Side-chain preferences of an antibody Fv modelled against a UBP-type domain

An exposed isoleucine near the end of a short helix marks the centre of the site considered here, on a UBP-type domain-containing protein. Together with the leucine before it, it forms a hydrophobic patch among largely polar neighbours. The binder is an antibody Fv with a heavy chain (HC) and a light chain (LC).

Target sequence: MAKVVGIGPNPALDQHLALVREVVPRTPQGCEECLITGTPWLHLRLCLTCGHVGCCDSSPMKHASKHAHAVRHPIARSFEPGETWRWCYVHQAYV

Starting design: VH: EVQLVQSGAEVKKPGSSVKVSCKASGYNSSGLIISWVRQAPGQGLEWMGVILIKYGLTNYAQKFQGRVTITADESTSTAYMELSSLRSEDTAVYYCARRYFLGEDRAWYWGQGTLVTVSS VL: NFMLTQPHSVSESPGKTVTISCTRSSGDIGDVYVQWYQQRPGSAPTTVIYESNKRPSGVPDRFSGSIDSSSNSASLTISGLKTEDEADYYCQSGDEDTDSFVFGGGTKLTVL

Computed backbone of the complex, before any changes:
Amino acid sequence: MAKVVGIGPNPALDQHLALVREVVPRTPQGCEECLITGTPWLHLRLCLTCGHVGCCDSSPMKHASKHAHAVRHPIARSFEPGETWRWCYVHQAYV
Amino acid sequence: EVQLVQSGAEVKKPGSSVKVSCKASGYNSSGLIISWVRQAPGQGLEWMGVILIKYGLTNYAQKFQGRVTITADESTSTAYMELSSLRSEDTAVYYCARRYFLGEDRAWYWGQGTLVTVSS
Amino acid sequence: NFMLTQPHSVSESPGKTVTISCTRSSGDIGDVYVQWYQQRPGSAPTTVIYESNKRPSGVPDRFSGSIDSSSNSASLTISGLKTEDEADYYCQSGDEDTDSFVFGGGTKLTVL
């Protein structure tokens, strides 16, 4: 069950969940873009549509949300040890 | 200490391609990022592109998109930069530089440069 | 898309201190790491500062790097100038919009 925090539609029924696929993390050791540029990240997110690993919105570069919007892959999960929650960037809610 | 050795100088005609190699010795290639930078005579440094060898990920400067291809052979610890449709303004020294993407020393270390001359 | 602007040249006497500026035209320079490279005539560049203020092994501590958020600039400071410091110096930062690298135009340091 997602950790639902918002007022509005039930996040477990988010239609964007149809875009979730079985993915392999493309860069398990860090944010794909930050590894290239040498910029820091705070927390990692895994795109559940294509396997992109990006940095969170508290990071300087915000690559996970940039990716989600650029390629229209709105569902990511935490890629931090011990965390399993998923996030929809369109609805801005846990799912 | 990792050493970068680039292939030798080349003279090319307009319209042709060049492929410059950059061999990194004494390192674990899976931890390296290789960047390519050129310098025309009397000019500054100009970034061309980069490869993260372990994952085969590349990014190119917009100016060179479509003309540059950067590849690597992890088994030989060698990166390559190929520039196509050469013109006289591509005359430059081409440098590779490497960085580890993890670890304490994340400084860039540069190869010796490869002069590419494009003339009729 | 932005530019990194450096003075074209600076000069100073041996033993003195020089500061070379690197001003970013848009976007916050504090959000990226800045590198500084030294290039002597006829030679490949060498890194003197990485990650804005760190020195590679073998670079003397008289080389230092800093960031000034109010002017959106980075600075390379060289104290105790030696004639061997005479070189071109380039700053470089990332472009967070394209995940690419941008170089400054370079500064020729003359040690008189």

Numbering is sequential along each chain shown and follows no antibody scheme. Binder residues carry the prefix HC or LC, and residues without a prefix belong to the target. All structures and binding effects described here are computed, and however reasonable they seem, none has been measured.

In the starting model, HC I33, HC V50 and HC L52 gather around the central isoleucine, I36, while HC R99 hydrogen-bonds to the backbone of L35 and I36. On one side, CDR-H2 and CDR-H3 meet the target loop that runs from T27 to Q29. On the other, the LC covers T37 to P40 and extends to M61, H63 and K66. Each trial makes an edit to the current lead, the best design up to that point, and is judged against it.

1. HC L102I is expected to reduce affinity relative to the starting design. The leucine, in CDR-H3, rests against Q29 and L35, whereas the isoleucine variant cannot be placed reliably on the target. Since the two side chains match in size and hydrophobicity, shape is the likely issue: branching next to the backbone may alter the loop or its fit against L35.

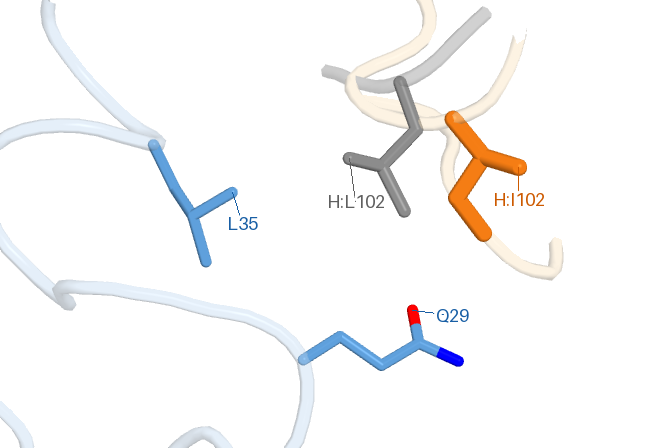
HC L102I beside Q29 and L35, with the old side chain in gray, the new one in orange and target residues in blue. Only one of the repeated predictions is pictured each time, with dashes for its possible hydrogen bonds; the description keeps to bonds found in a majority of the models.

2. The charge reversal HC K54E, in CDR-H2, is also expected to reduce affinity. Lysine donates a hydrogen bond to Q29, and with glutamate no dependable binding arrangement emerges. Glutamate is shorter and ordinarily cannot act as a donor, so loss of that bond is a plausible cause.

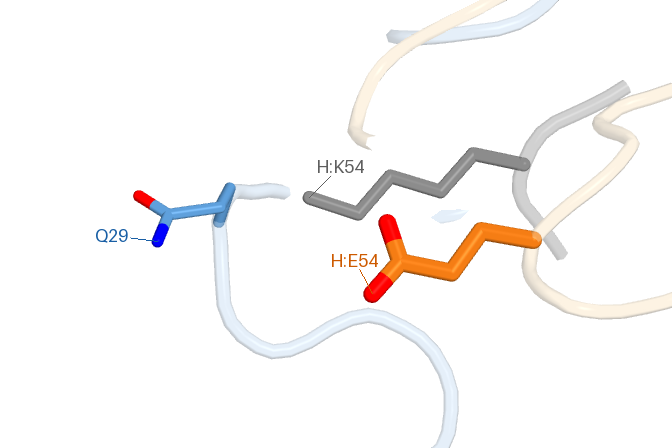
HC K54E shown with target residue Q29.

3. For HC R99Y, in CDR-H3, the prediction is reduced affinity. Arginine bonds to the backbone of L35 and I36, where the end of the helix offers carbonyl oxygens to a positively charged donor. The tyrosine variant has no well-defined binding mode. A rigid, neutral ring with a single hydroxyl is probably a poor substitute for the guanidinium group.

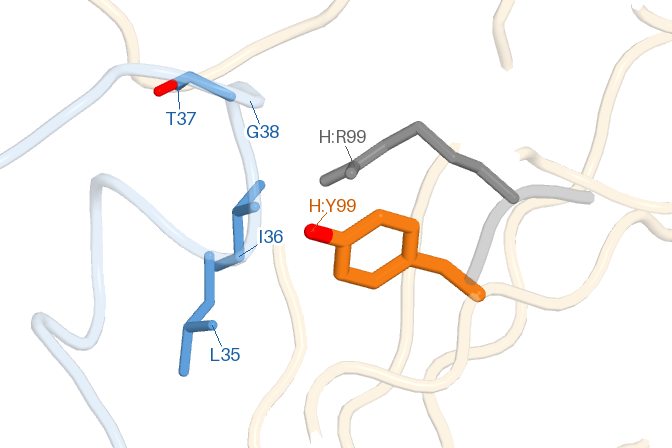
HC R99Y next to target residues L35, I36, T37 and G38.

4. HC Y55M lowers the expected affinity. This CDR-H2 tyrosine lies against T27 and P28 and forms a hydrogen bond with Q29, so it serves both the nonpolar and the polar parts of the loop. Methionine has neither the ring nor the hydroxyl, which may explain the result, although the modelled complex is too uncertain to show its contacts.

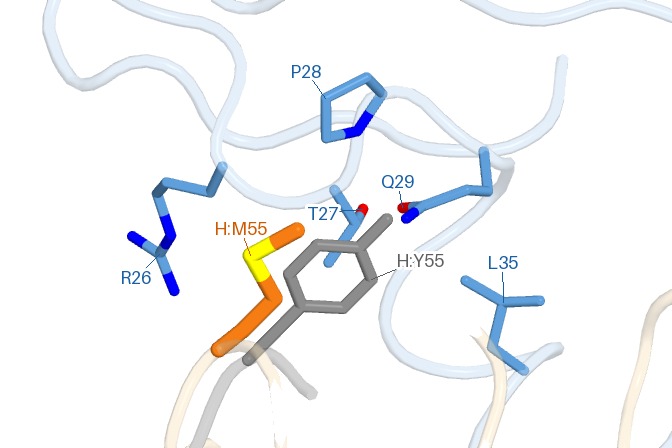
HC Y55M with target residues R26 to Q29 and L35.

5. Leucine at the same position, HC Y55L, is likewise expected to reduce affinity. Again no trustworthy arrangement replaces the tyrosine's contacts with T27, P28 and Q29. Taken with the methionine result, this suggests that hydrophobic character alone is insufficient here.

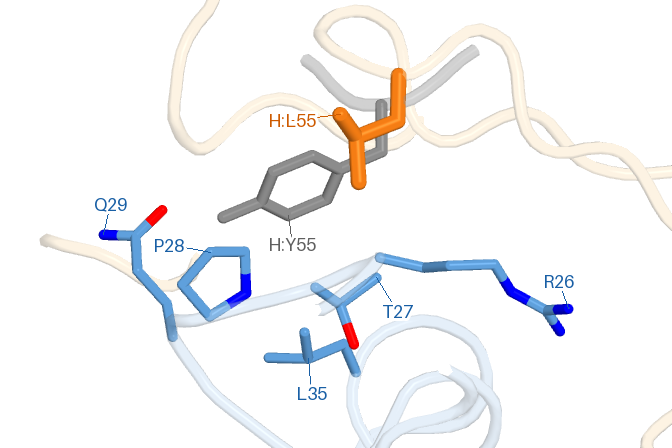
HC Y55L, with the variant superimposed on the earlier design's pose, near R26 to Q29 and L35.

6. LC E96D, in CDR-L3, leaves predicted affinity about the same. Glutamate touches M61 and uses its backbone to hydrogen-bond to K66; aspartate keeps the M61 contact and forms a salt bridge with K66. Elsewhere LC V32 meets T39, but I36 loses its contact with HC I33 and its backbone bond to HC R99. These changes may offset one another, and the starting design remains the current lead.

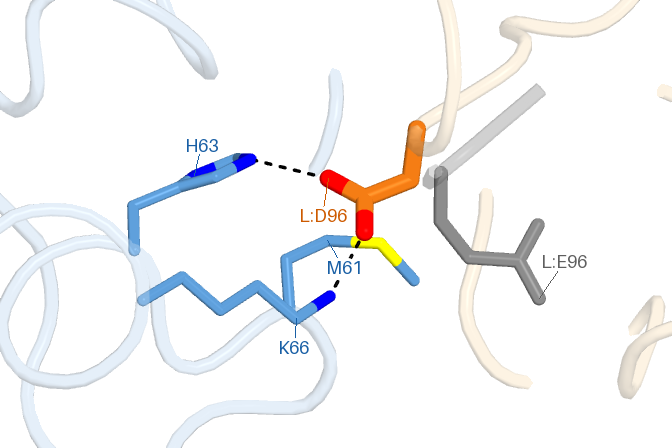
LC E96D among target residues M61, H63 and K66.

7. HC R99K is expected to reduce affinity. Lysine retains the positive charge, yet the variant does not settle convincingly on the target. Charge alone therefore seems inadequate, and the bonds to the L35 and I36 backbone probably depend on arginine's reach and its planar array of donors.

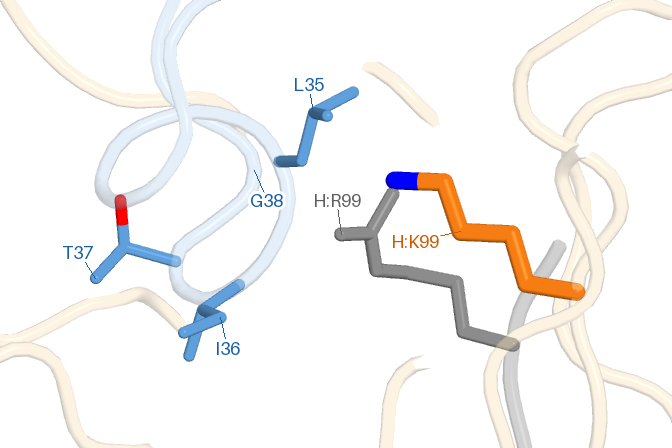
HC R99K beside the target segment from L35 to G38.

8. HC I33V, in CDR-H1, is expected to enhance affinity greatly. Isoleucine presses on I36, while valine, one carbon smaller, only grazes L35 and I36. The contacts alone do not explain so large a gain. One possibility is that isoleucine crowds the helix and that trimming it lets the surrounding residues seat more comfortably. This variant becomes the current lead.

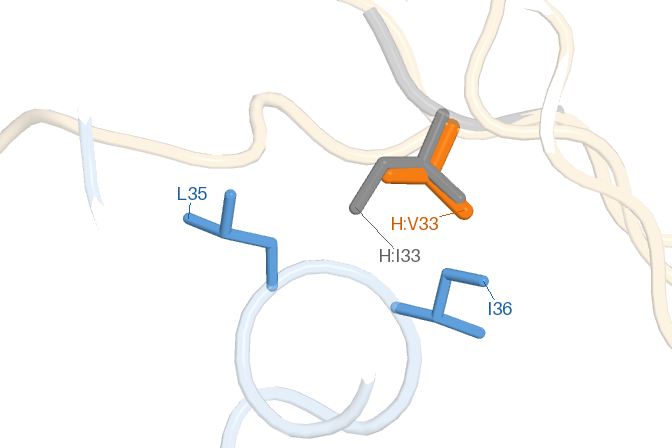
HC I33V facing target residues L35 and I36.

9. On the new background, HC R99I brings a large reduction in expected affinity. An isoleucine side chain cannot make arginine's hydrogen bonds to the L35 and I36 backbone, and the variant's position on the target is unresolved. Although both target residues are hydrophobic, it appears to be their polar backbone that this position must complement.

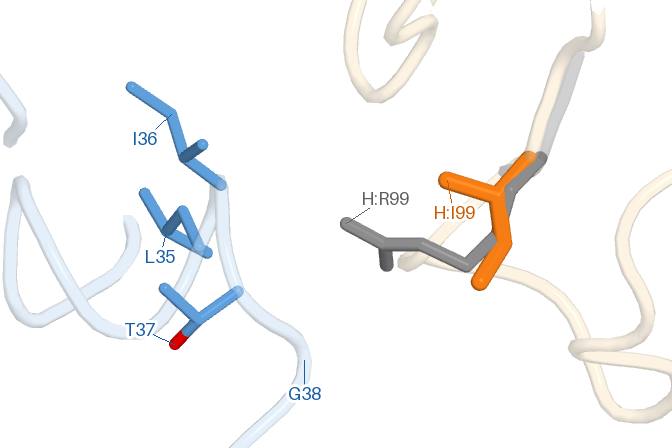
HC R99I, with the variant superimposed on the earlier design's pose, beside L35 to G38.

10. Enhanced affinity is predicted for LC S100G, in CDR-L3. Serine makes only glancing contact with T37, and glycine has no persistent contact with the target, so no new interaction accounts for the gain. Glycine may allow the loop a more favourable backbone conformation between LC D99 and LC F101, both of which touch the target. The current lead now carries HC I33V + LC S100G.

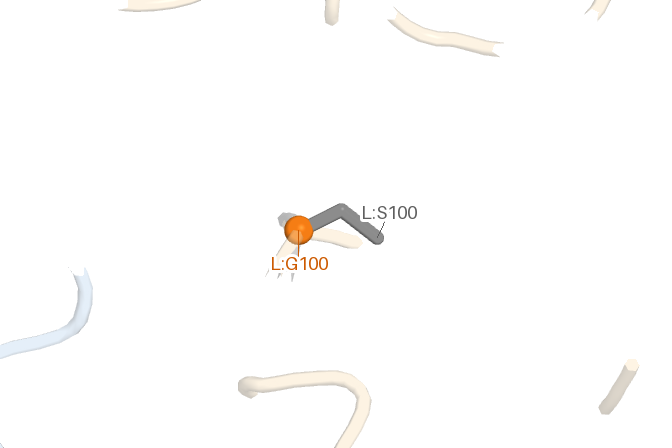
LC S100G, with no target residue near enough to be drawn.

11. LC E96D, made this time in the updated lead, is expected to leave affinity essentially unchanged. Aspartate reproduces glutamate's contact with M61 and its backbone hydrogen bond to K66, without the salt bridge seen in trial 6. A bond made through the backbone should be fairly indifferent to side-chain length. The edit is not carried forward.

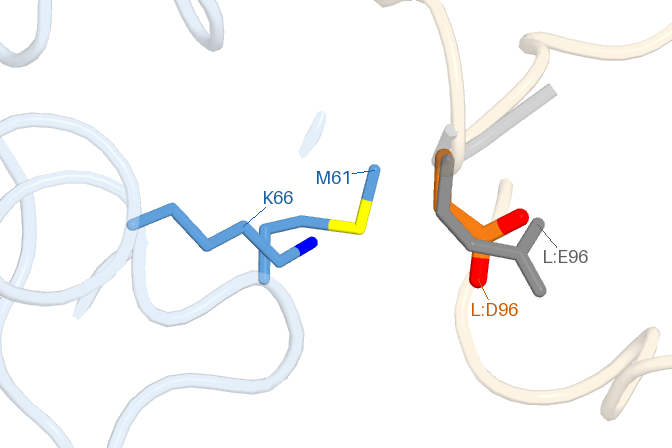
LC E96D with target residues M61 and K66.

12. Applied to the current lead, HC Y55L is expected to reduce affinity sharply. Leucine touches R26 in place of the tyrosine's partners T27, P28 and Q29. The disturbance extends along CDR-H2, where HC L52 parts from L35 and HC K54 loses its bond to Q29, although HC V33 gains contact with I36. The tyrosine thus seems to help hold its whole loop in register with the target.

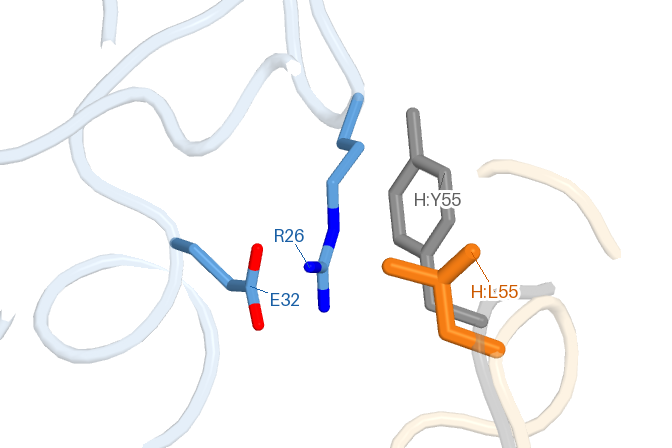
HC Y55L, with the old binder superimposed on the new pose, near R26 and E32.

13. LC E96H makes no appreciable difference to expected affinity. Histidine preserves both the M61 contact and the backbone bond to K66, and LC V32 gains contact with T39. A negative charge is apparently unnecessary here despite the nearby target lysine. The current lead keeps its glutamate.

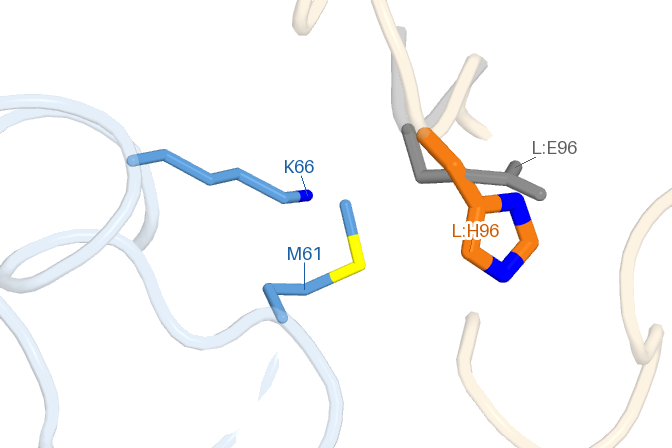
LC E96H alongside target residues M61 and K66.

14. With LC F101Q, in CDR-L3, affinity is expected to fall. Phenylalanine sits against T37, which glutamine only brushes. LC Y33 also loses T39, while HC L57 gains contact with I36, and LC D99 meets T37 and is no longer close to the like charge of E33. These adjustments seem not to compensate for removing a broad nonpolar surface from the threonine, and the phenylalanine is retained.

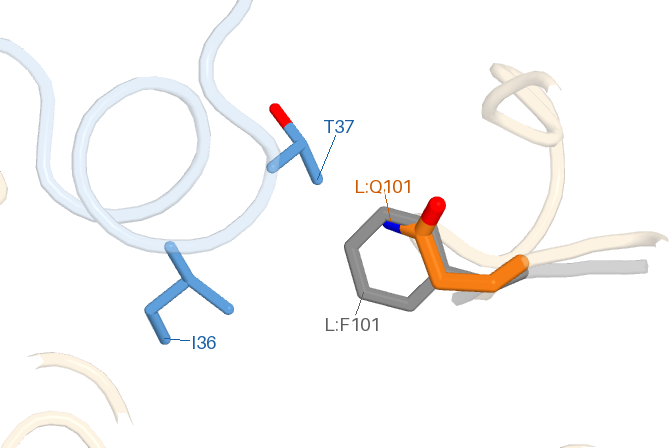
LC F101Q beside target residues I36 and T37.

15. HC K54S is expected to reduce affinity. Serine makes no lasting target contact, so the hydrogen bond to Q29 disappears, and HC L102 also loses its contact with that glutamine. Together with the glutamate variant, this points to a need for a long hydrogen-bond donor, although a role for the positive charge cannot be excluded.

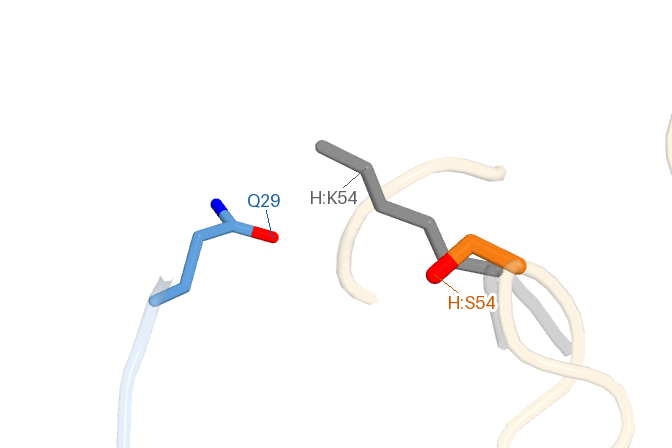
HC K54S shown with target residue Q29.

16. A large loss of affinity is predicted for HC V50F. The valine, at the base of CDR-H2, lies directly against I36, and the phenylalanine variant yields no credible docked arrangement. The ring probably occupies space that the target isoleucine needs, a reading consistent with the benefit of a smaller side chain at HC position 33.

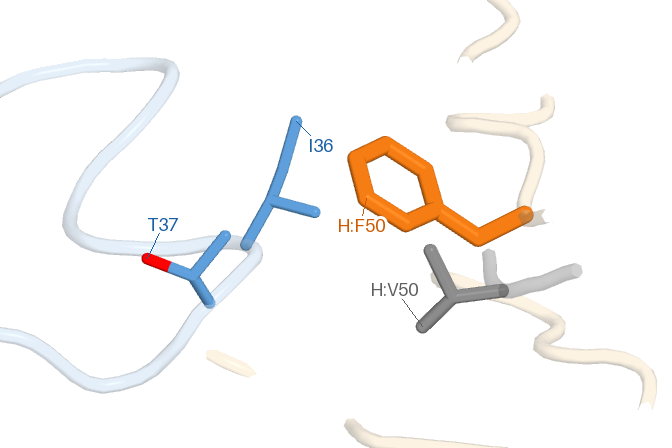
HC V50F next to target residues I36 and T37.

17. LC G94V, in CDR-L3, is expected to enhance affinity. Glycine has no stable contact with the target, whereas valine reaches T37 and plausibly fills a gap beside it. LC D99 also meets T37, and its charge no longer lies close to E33. In CDR-L1, LC V32 takes up T39 as LC Y33 releases G38 and T39. Closer packing around T37 and less repulsion may both contribute, and the edit joins the current lead.

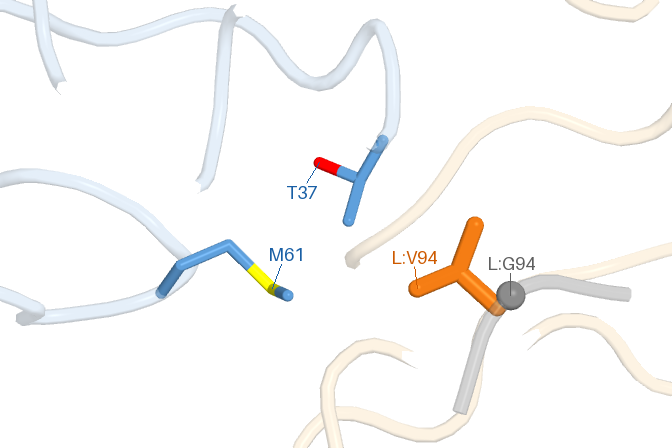
LC G94V with target residues T37 and M61.

18. HC F101K, in CDR-H3, reduces the expected affinity. Phenylalanine lies across Q29 and L35. Lysine still touches L35 and adds a hydrogen bond to Q29, but HC K54 loses its own bond to that residue. The edit therefore appears to exchange one donor for another while giving up the aromatic surface, and it is not kept.

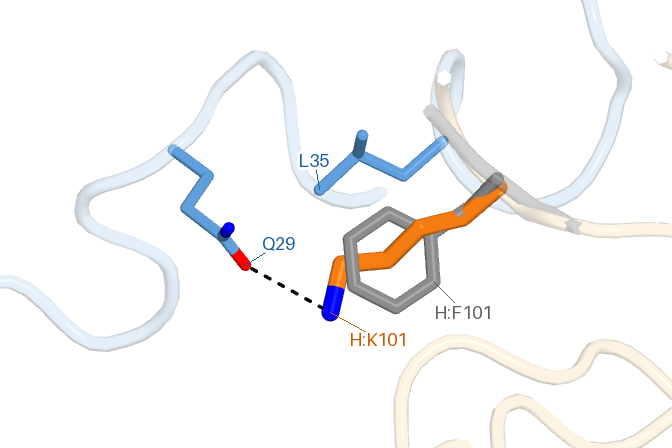
HC F101K beside target residues Q29 and L35.

The best design of the series carries HC I33V + LC G94V + LC S100G. Its interface is modelled with confidence, and its predicted affinity is far higher than that of the starting design.

Final design: VH: EVQLVQSGAEVKKPGSSVKVSCKASGYNSSGLVISWVRQAPGQGLEWMGVILIKYGLTNYAQKFQGRVTITADESTSTAYMELSSLRSEDTAVYYCARRYFLGEDRAWYWGQGTLVTVSS VL: NFMLTQPHSVSESPGKTVTISCTRSSGDIGDVYVQWYQQRPGSAPTTVIYESNKRPSGVPDRFSGSIDSSSNSASLTISGLKTEDEADYYCQSVDEDTDGFVFGGGTKLTVL

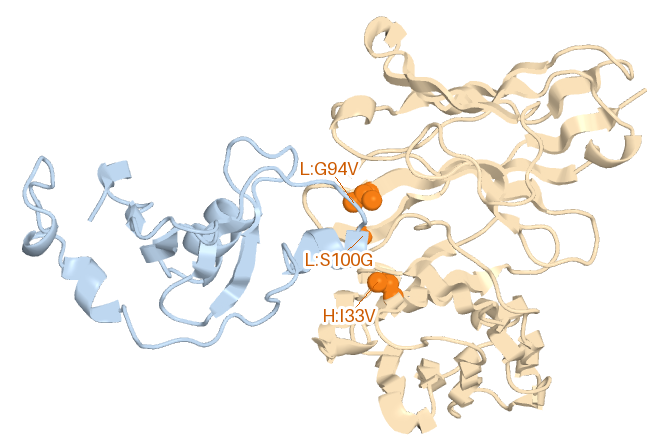
The whole final complex, with the target in pale blue, the binder in pale orange and the side chains that differ from the start as orange spheres.

At the centre of the site, the predictions favor moderately sized aliphatic residues around L35 and I36. HC V50 and HC L52 supply the direct contacts, and valine is much preferred to isoleucine at HC position 33. Extra bulk, such as a ring at HC position 50, is best avoided. The backbone of the same target residues calls for arginine at HC position 99, where lysine, tyrosine and isoleucine all lower the expected affinity.

Along the loop from T27 to Q29, the favored binder combines aromatic surface with well-placed hydrogen bonds. HC Y55 provides both, and neither methionine nor leucine replaces it. HC K54 offers Q29 a long donor and should not be made short or acidic. HC F101 and HC L102 add nonpolar cover, and are preferred to lysine and isoleucine respectively.

On the LC side, the predictions favor hydrophobic enclosure of T37 by LC V94 and LC F101, with glycine at LC position 100 and no polar substitute such as glutamine for the ring. LC D99 hydrogen-bonds to H63, and LC V32 and LC Y33 cover T39 and P40, though no trial tests these residues directly. LC position 96 is permissive, accepting glutamate, aspartate or histidine beside M61 and K66 with little change in predicted affinity.